# Side-chain swaps in a minibinder against a Panacea domain protein

The target was an antitoxin SocA-like Panacea domain-containing protein from Eubacteriales. Its site combined helical surfaces with neighbouring loops and presented both aromatic and charged side chains. All structures and binding effects described here were computed, and none was measured.

Target sequence: MNAIELSKNIIAYAAMNGYQVTNLKLQKTLYYVQGYYLARFGKPLFADEIVNWAYGPVVPEAYFKFCSYGAAPIEAEDIPNYFAGLGYGESGYICKVVNACLCRTARRLVEKTHTEDPWLNTFRNQTIDVMSIRDFFSKNDPLGIK

Starting binder, 78 residues: QLRELLAENLSDEEFQELVRRFWEKVEREGSASDALADRVEYRLFGPPYSDDDSAGISSAELAELRRQAAVEMLDYLQ

Backbone model:
């Protein structure tokens, strides 16, 4: 699964649960999903890079896809099977992480990322090392889902 | 002027490509472009976000922020 496909699933899942998703919220959600997935399953959910921007970690490929919405909520597509093709227990875990992000504002998520080692230890506009993300989420539970 | 008129007439796909070209150049040029990148990032994610993700931004304000971002990106890429 790539980051754009994951994004479409997150947006559709959120809409079904009564949440609107802006691009800023989407980017924080992608970061936390990848981080928790790396720690739980030992591999990345998506191969797309996560980059260190001023408003926290961003997945540029997803950002570019949805940037024409500006700050407006992204329009959800119809997706009949959310997160189809994921293994046993993976989709349930991803939804748990997504729910934890949806119940917070984008502002709160940005503020959280600014206190976390992956963002703090990466130069501005450079790729955040995937092993740094895995290490942080292996030792910490920033969204309190465990 | 001409950049402002162009910025108002970009299709969504043209805007997405403009944003991609902008950030690719920012990555190549390092810290010299950080302040501009921060301004563009602010415009595209919206004015200071609040505890309510959907709070308070009119469609006119959103369009103006997109236009301003496009003008700055076009200036930078020329």
């Amino acid at each position: 699964m790539n980051a754009i496909e994951l994004s479409k699933n997150i947006i559709a899942y959120a809409a079904m649960n009564g949440y609107q998703v802006t691009n800023l919220k989407l980017q924080k959600t992608l970061y936390y999903v990848q981080g928790y997935y790396l720690a739980r399953f030992g591999k990345p959910l998506f191969a797309d890079e996560i980059v260190n921007w001023a408003y926290g970690p961003v997945v540029p490929e997803a950002y570019f896809k949805f940037c024409s919405y500006g700050a407006a909520p992204i329009e959800a597509e119809d997706i009949p099977n959310y997160f189809a093709g994921l293994g046993y227990g993976e989709s349930g875990y991803i939804c748990k992480v997504v729910n934890a992000c949806l119940c917070r504002t984008a502002r709160r998520l940005v503020e959280k990322t600014h206190t976390e080692d992956p963002w703090l230890n990466t130069f501005r506009n450079q790729t955040i090392d995937v092993m740094s993300i895995r290490d942080f989420f292996s030792k910490n539970d920033p969204l309190g889902i465990k | 002027q001409l950049r402002e008129l162009l910025a108002e007439n970009l299709s969504d796909e043209e805007f997405q490509e403009l944003v991609r070209r902008f950030w690719e150049k920012v990555e190549r040029e390092g810290s010299a472009s950080d302040a501009l990148a921060d301004r563009v990032e602010y415009r595209l994610f919206g004015p200071p976000y609040s505890d309510d993700d959907s709070a308070g931004i009119s469609s006119a304000e959103l369009a103006e922020l997109r236009r301003q971002a496009a003008v700055e990106m076009l200036d930078y890429l020329q």

The binder met the site mainly through helices 2 and 3 and the loop that followed. Each mutant was built on and compared with the incumbent, the best design up to that point.

## 1. Positions 19 and 38

The swaps were V to P at position 19 and D to S at position 38. In helix 2, V19 had touched target Y63, F64 and C67; in helix 3, D38 had formed a salt bridge with target R124. The result was a predicted loss, so the starting design remained the incumbent. P19 lost Y63, and S38 made only a hydrogen bond to R124. Helix strain from proline or the missing charge could have been responsible.

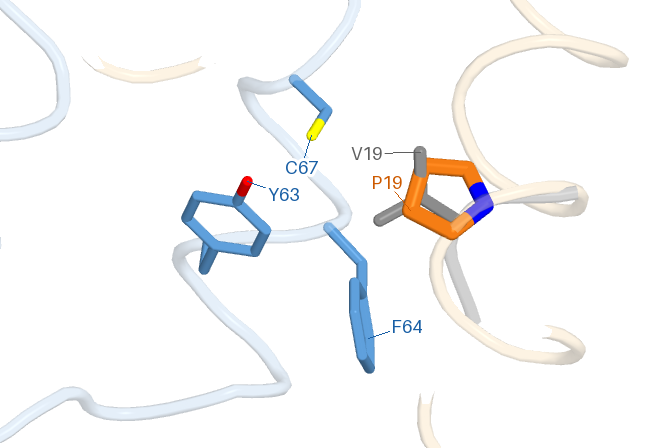
V to P at position 19 beside target Y63, F64 and C67, with the old side chain gray, the new one orange and target residues blue. Dashes in these pictures mark polar contacts in a single prediction; the text goes by what most predictions agree on, which may be fewer bonds.

## 2. Position 45

F to Y at position 45 altered a helix 3 ring nestled among target N23, L24, Q27, W53, Y55, V58 and Y63. The mutant was predicted to bind more weakly and was dropped. Y45 retained only L24, Y55 and Y63, suggesting that the pocket had little room for a hydroxyl.

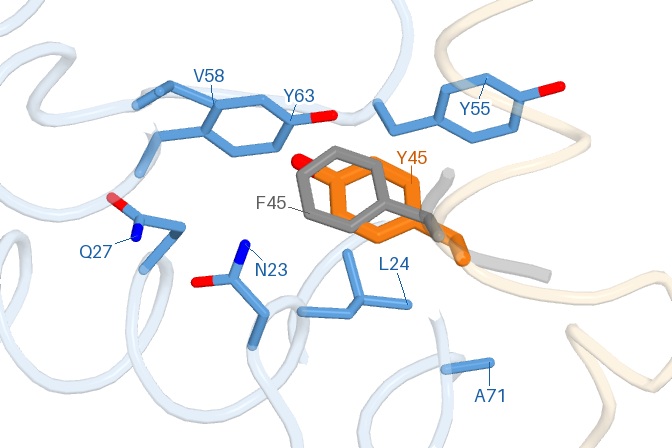
F to Y at position 45, with target N23, L24, Q27, Y55, V58, Y63 and A71.

## 3. Position 27

E to R at position 27 replaced a helix 2 carboxylate lying near target E49. This mutant was a better predicted binder and became the incumbent. R27 formed a salt bridge with E49 and hydrogen bonds to target T127 and the N125 backbone. Turning repulsion into attraction probably explained the gain.

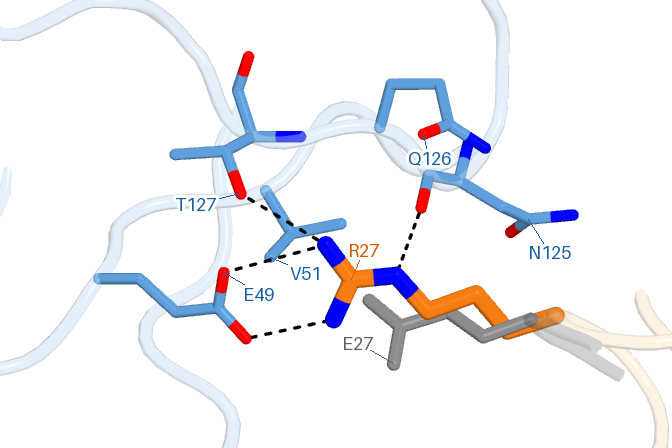
E to R at position 27, with target E49, V51, N125, Q126 and T127.

## 4. Positions 2 and 41

L to R at position 2 accompanied E to H at position 41. L2, in helix 1, had no steady target contact; E41, in helix 3, lay against target W53, A54 and Y55 and hydrogen-bonded to the A54 and Y55 backbone. Predicted binding was essentially unchanged, and neither swap was kept. R2 likewise made no steady contact, while H41 touched W53 and Y55 without the hydrogen bonds. New contacts from binder W23 to target V51 and P60 may have compensated.

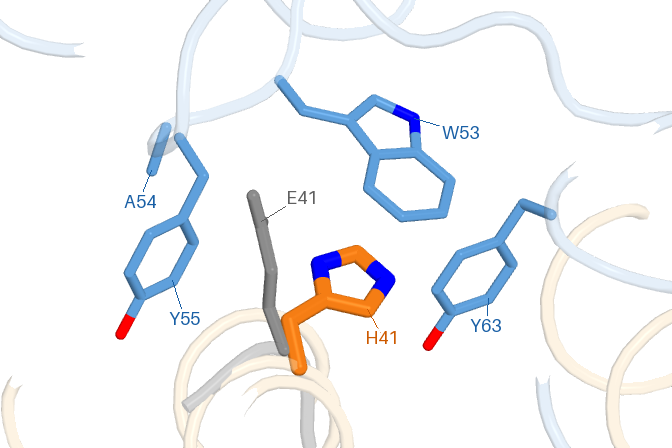
E to H at position 41, with target W53, A54, Y55 and Y63.

## 5. Positions 41 and 42

E to H at position 41 was paired with Y to R at position 42, both old residues having touched target Y55. The mutant was expected to bind about as well as the incumbent, which stayed. H41 met target W53 and Y63, and R42 still lay against Y55, suggesting that this contact did not require a ring.

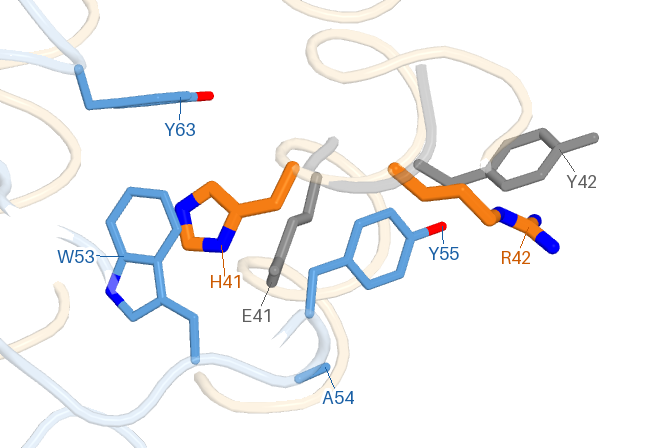
E to H at position 41 and Y to R at position 42, with target W53, A54, Y55 and Y63.

## 6. Position 16

Q to W at position 16 replaced a helix 2 residue that touched target F64, K65 and C67 and hydrogen-bonded to S68 and the K65 backbone. A large predicted loss followed, and the swap was discarded. W16 touched only F64, bonding to its backbone, and binder F15 lost target S68. The bulky ring apparently could not reproduce glutamine's polar fit.

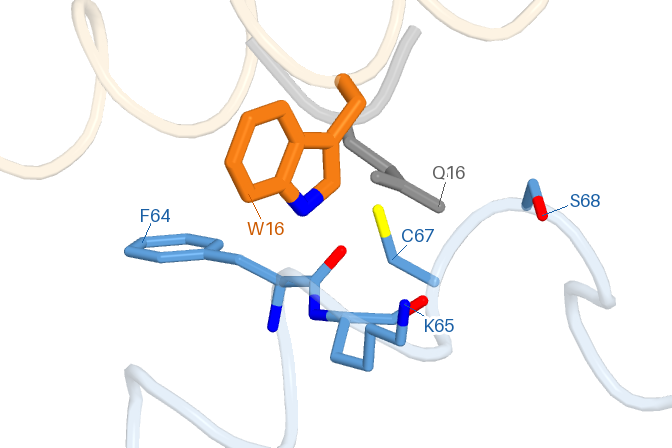
Q to W at position 16, with target F64, K65, C67 and S68.

## 7. Position 34

D to L at position 34 removed a helix 3 carboxylate; D34 had engaged target R124 through packing, a salt bridge and a backbone hydrogen bond. Predicted binding held roughly level, and the incumbent stood. L34 kept only the packing, perhaps enough because binder D38 still paired with R124.

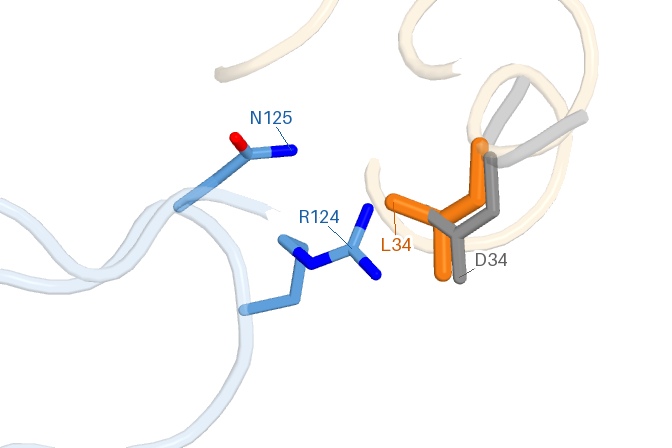
D to L at position 34, with target R124 and N125.

## 8. Position 54

S to G at position 54 changed a loop residue with no steady target contact. There was no appreciable predicted change, and the swap was not adopted. G54 merely grazed target A71, probably too lightly to matter.

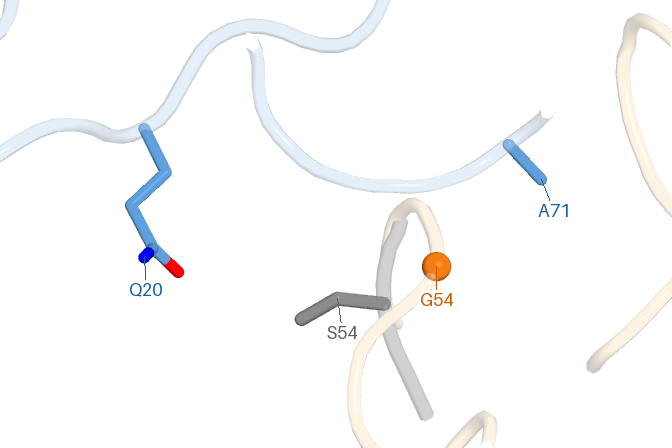
S to G at position 54, with target Q20 and A71.

## 9. Positions 15 and 16

F to W at position 15 came with Q to L at position 16. F15 had rested on target C67 and S68, beside Q16 and its hydrogen bonds to K65 and S68. The mutant was expected to be a much weaker binder and was set aside. W15 kept only S68, and L16 only F64. The swaps were not separated, but the resemblance to mutant 6 suggested that losing glutamine mattered.

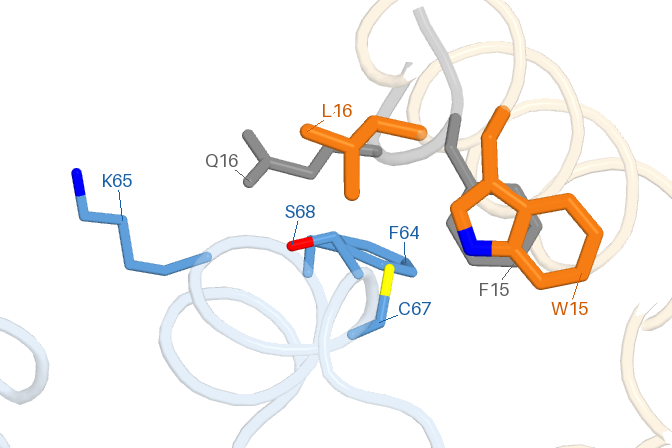
Q to L at position 16 and F to W at position 15, with target F64, K65, C67 and S68.

## 10. Positions 26 and 45

The swaps were V to I at position 26, where helix 2 brushed target N125, and F to P at position 45, where the ring filled the pocket around target L24, Y55 and Y63. This was a poorer predicted binder, and the incumbent remained. I26 still brushed N125, whereas P45 reached only L24. The emptied pocket was the likelier cause.

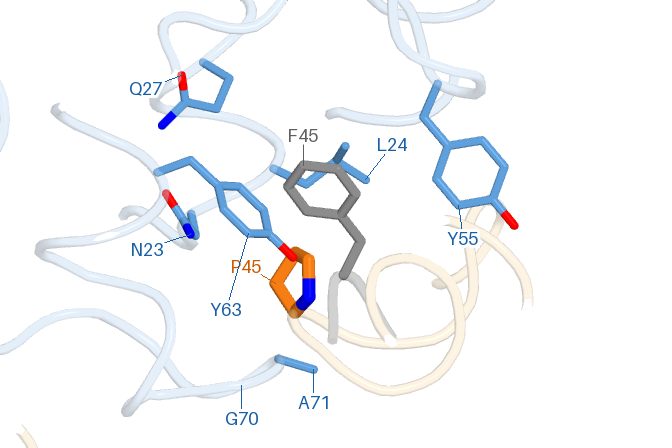
F to P at position 45, with target N23, L24, Q27, Y55, Y63, G70 and A71.

## 11. Positions 54 and 62

S to G at position 54, which lacked steady contacts, was combined with L to V at position 62, where helix 4 rested on target A71 and A72. The mutant was predicted to bind more tightly, and both swaps entered the incumbent. G54 grazed target T22, A71 and P73, and V62 lightly touched Y69 and A72. Elsewhere, binder F45 gained target W53, P47 met Y55, and S50 formed a backbone hydrogen bond with A106. Since G54 alone had been neutral, the smaller V62, alone or with the flexible glycine, may have let the loop settle.

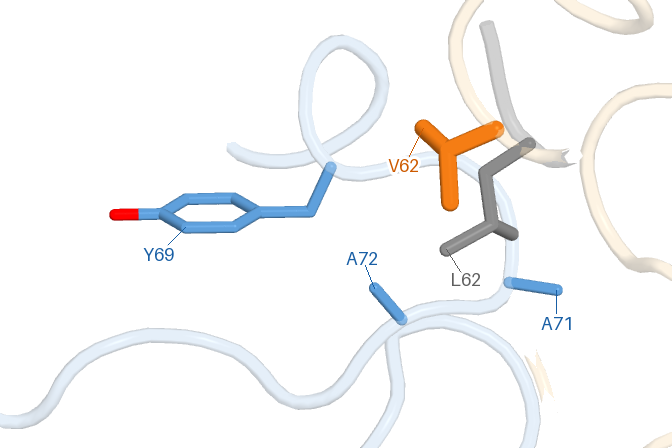
L to V at position 62, with target Y69, A71 and A72.

## 12. Positions 38 and 50

D to F at position 38 was joined by S to D at position 50. D38 had paired with target R124, and loop residue S50 had lain against target A106 and R107, bonding backbone to backbone. The pair gave a predicted loss and was dropped. F38 met target A54 and Y55, D50 only skimmed R107, and binder D34 also lost its R124 salt bridge. Either disruption could have contributed.

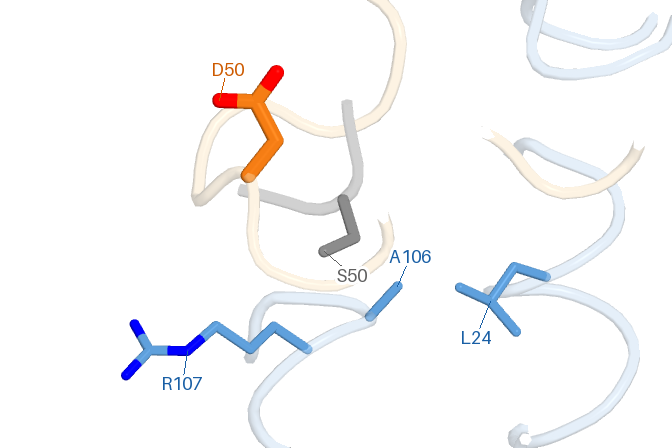
S to D at position 50, with target L24, A106 and R107.

## 13. Position 50

S to D at position 50 was next made alone, at the loop's contact with target A106 and R107. The mutant was expected to be a weaker binder and was not retained. D50 had no steady contact, and binder D51 lost its salt bridge with R107. Despite the nearby positive charge, aspartate appeared to disturb the loop's fit.

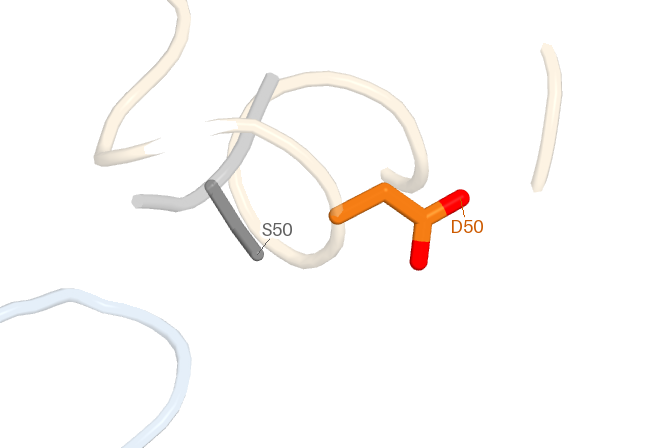
S to D at position 50, with the old binder laid onto the new pose and no target residue close enough to draw.

## 14. Positions 15 and 48

The swaps were F to L at position 15, against target C67 and S68, and P to L at position 48, a loop site without steady contacts. Binding was predicted to weaken, so the incumbent stayed. L15 kept both partners, and L48 reached target Y55, but binder P47 lost Y55 and F45 lost W53. Removing proline may have loosened the loop, although a cost from the smaller L15 was not excluded.

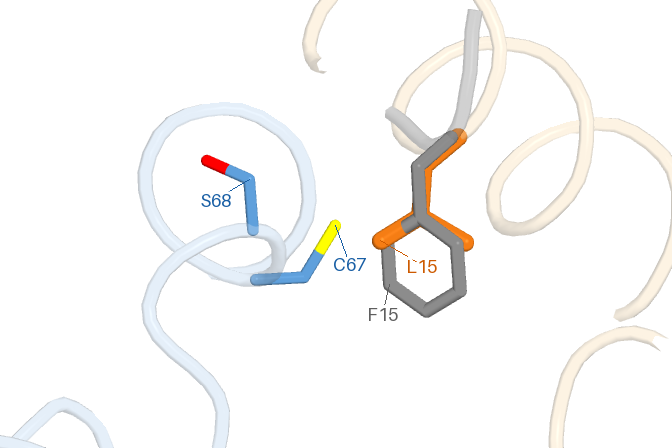
F to L at position 15, with target C67 and S68.

## 15. Positions 41 and 48

E to H at position 41, beside target W53, A54 and Y55, was combined with P to L at position 48, which had no steady partner. The outcome was a predicted loss, and neither swap was carried forward. H41 touched only W53. L48 again took Y55 as P47 lost it, and binder S50 lost target A106. Because earlier H41 mutants had been neutral, suspicion fell on L48, though it was never tested alone.

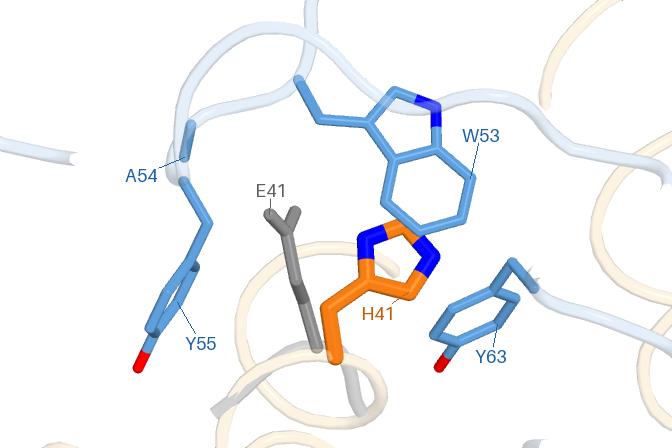
E to H at position 41, with target W53, A54, Y55 and Y63.

## 16. Position 23

W to F at position 23 shrank a helix 2 ring lying against target W53 and F64. The mutant was a poorer predicted binder and was discarded. F23 kept both partners and added Y63, so its own contacts did not explain the loss. The interface may have shifted, as binder F45 lost W53, P47 lost Y55, and D34 lost its R124 salt bridge.

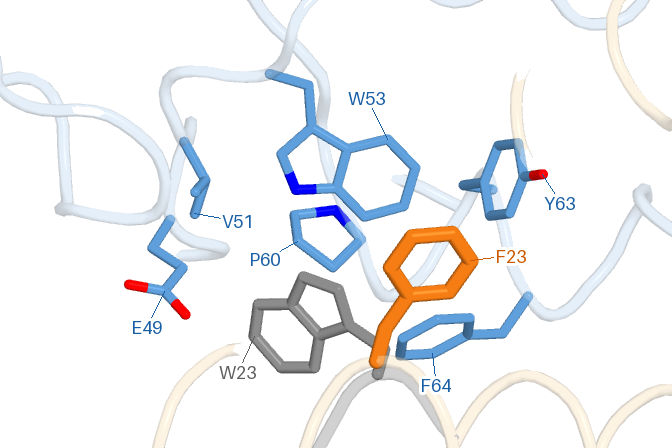
W to F at position 23, with target E49, V51, W53, P60, Y63 and F64.

## Final design

The best design was mutant 11, carrying E to R at position 27, S to G at position 54 and L to V at position 62. It was predicted to bind far more tightly than the start, with a confidently modelled interface.

Final sequence: QLRELLAENLSDEEFQELVRRFWEKVRREGSASDALADRVEYRLFGPPYSDDDGAGISSAEVAELRRQAAVEMLDYLQ

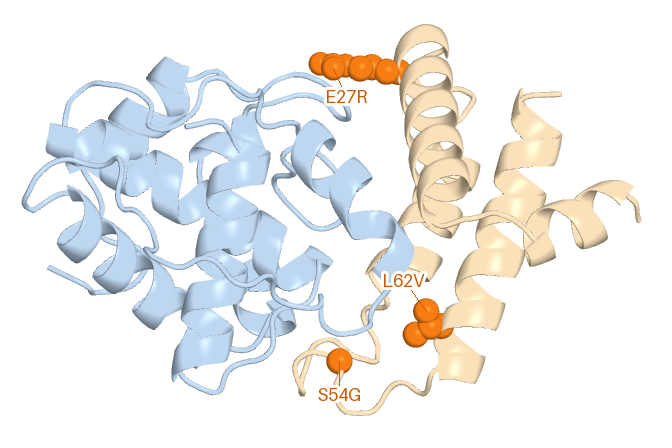
The final complex, with the target pale blue, the binder pale orange and side chains differing from the start as orange spheres.

## What the predictions favored

On the binder, the predictions favored phenylalanine at 45 in the pocket around target L24, Y55 and Y63, tryptophan at 23 against W53 and F64, and glutamine at 16 bonding to the K65 backbone. Arginine at 27 suited target E49. Serine at 50 supported backbone pairing with A106 and R107, and valine at 62 with glycine at 54 accompanied a closer loop fit. Positions 2, 34, 41 and 42 appeared more tolerant.

The predictions disfavored an acid at 27 or 50, large hydrophobic residues at 16, a smaller ring at 23 and a hydroxyl at 45. Evidence from paired swaps, which was less certain, also argued against proline at 19 or 45 and for keeping F15, P48 and the D38 salt bridge to target R124.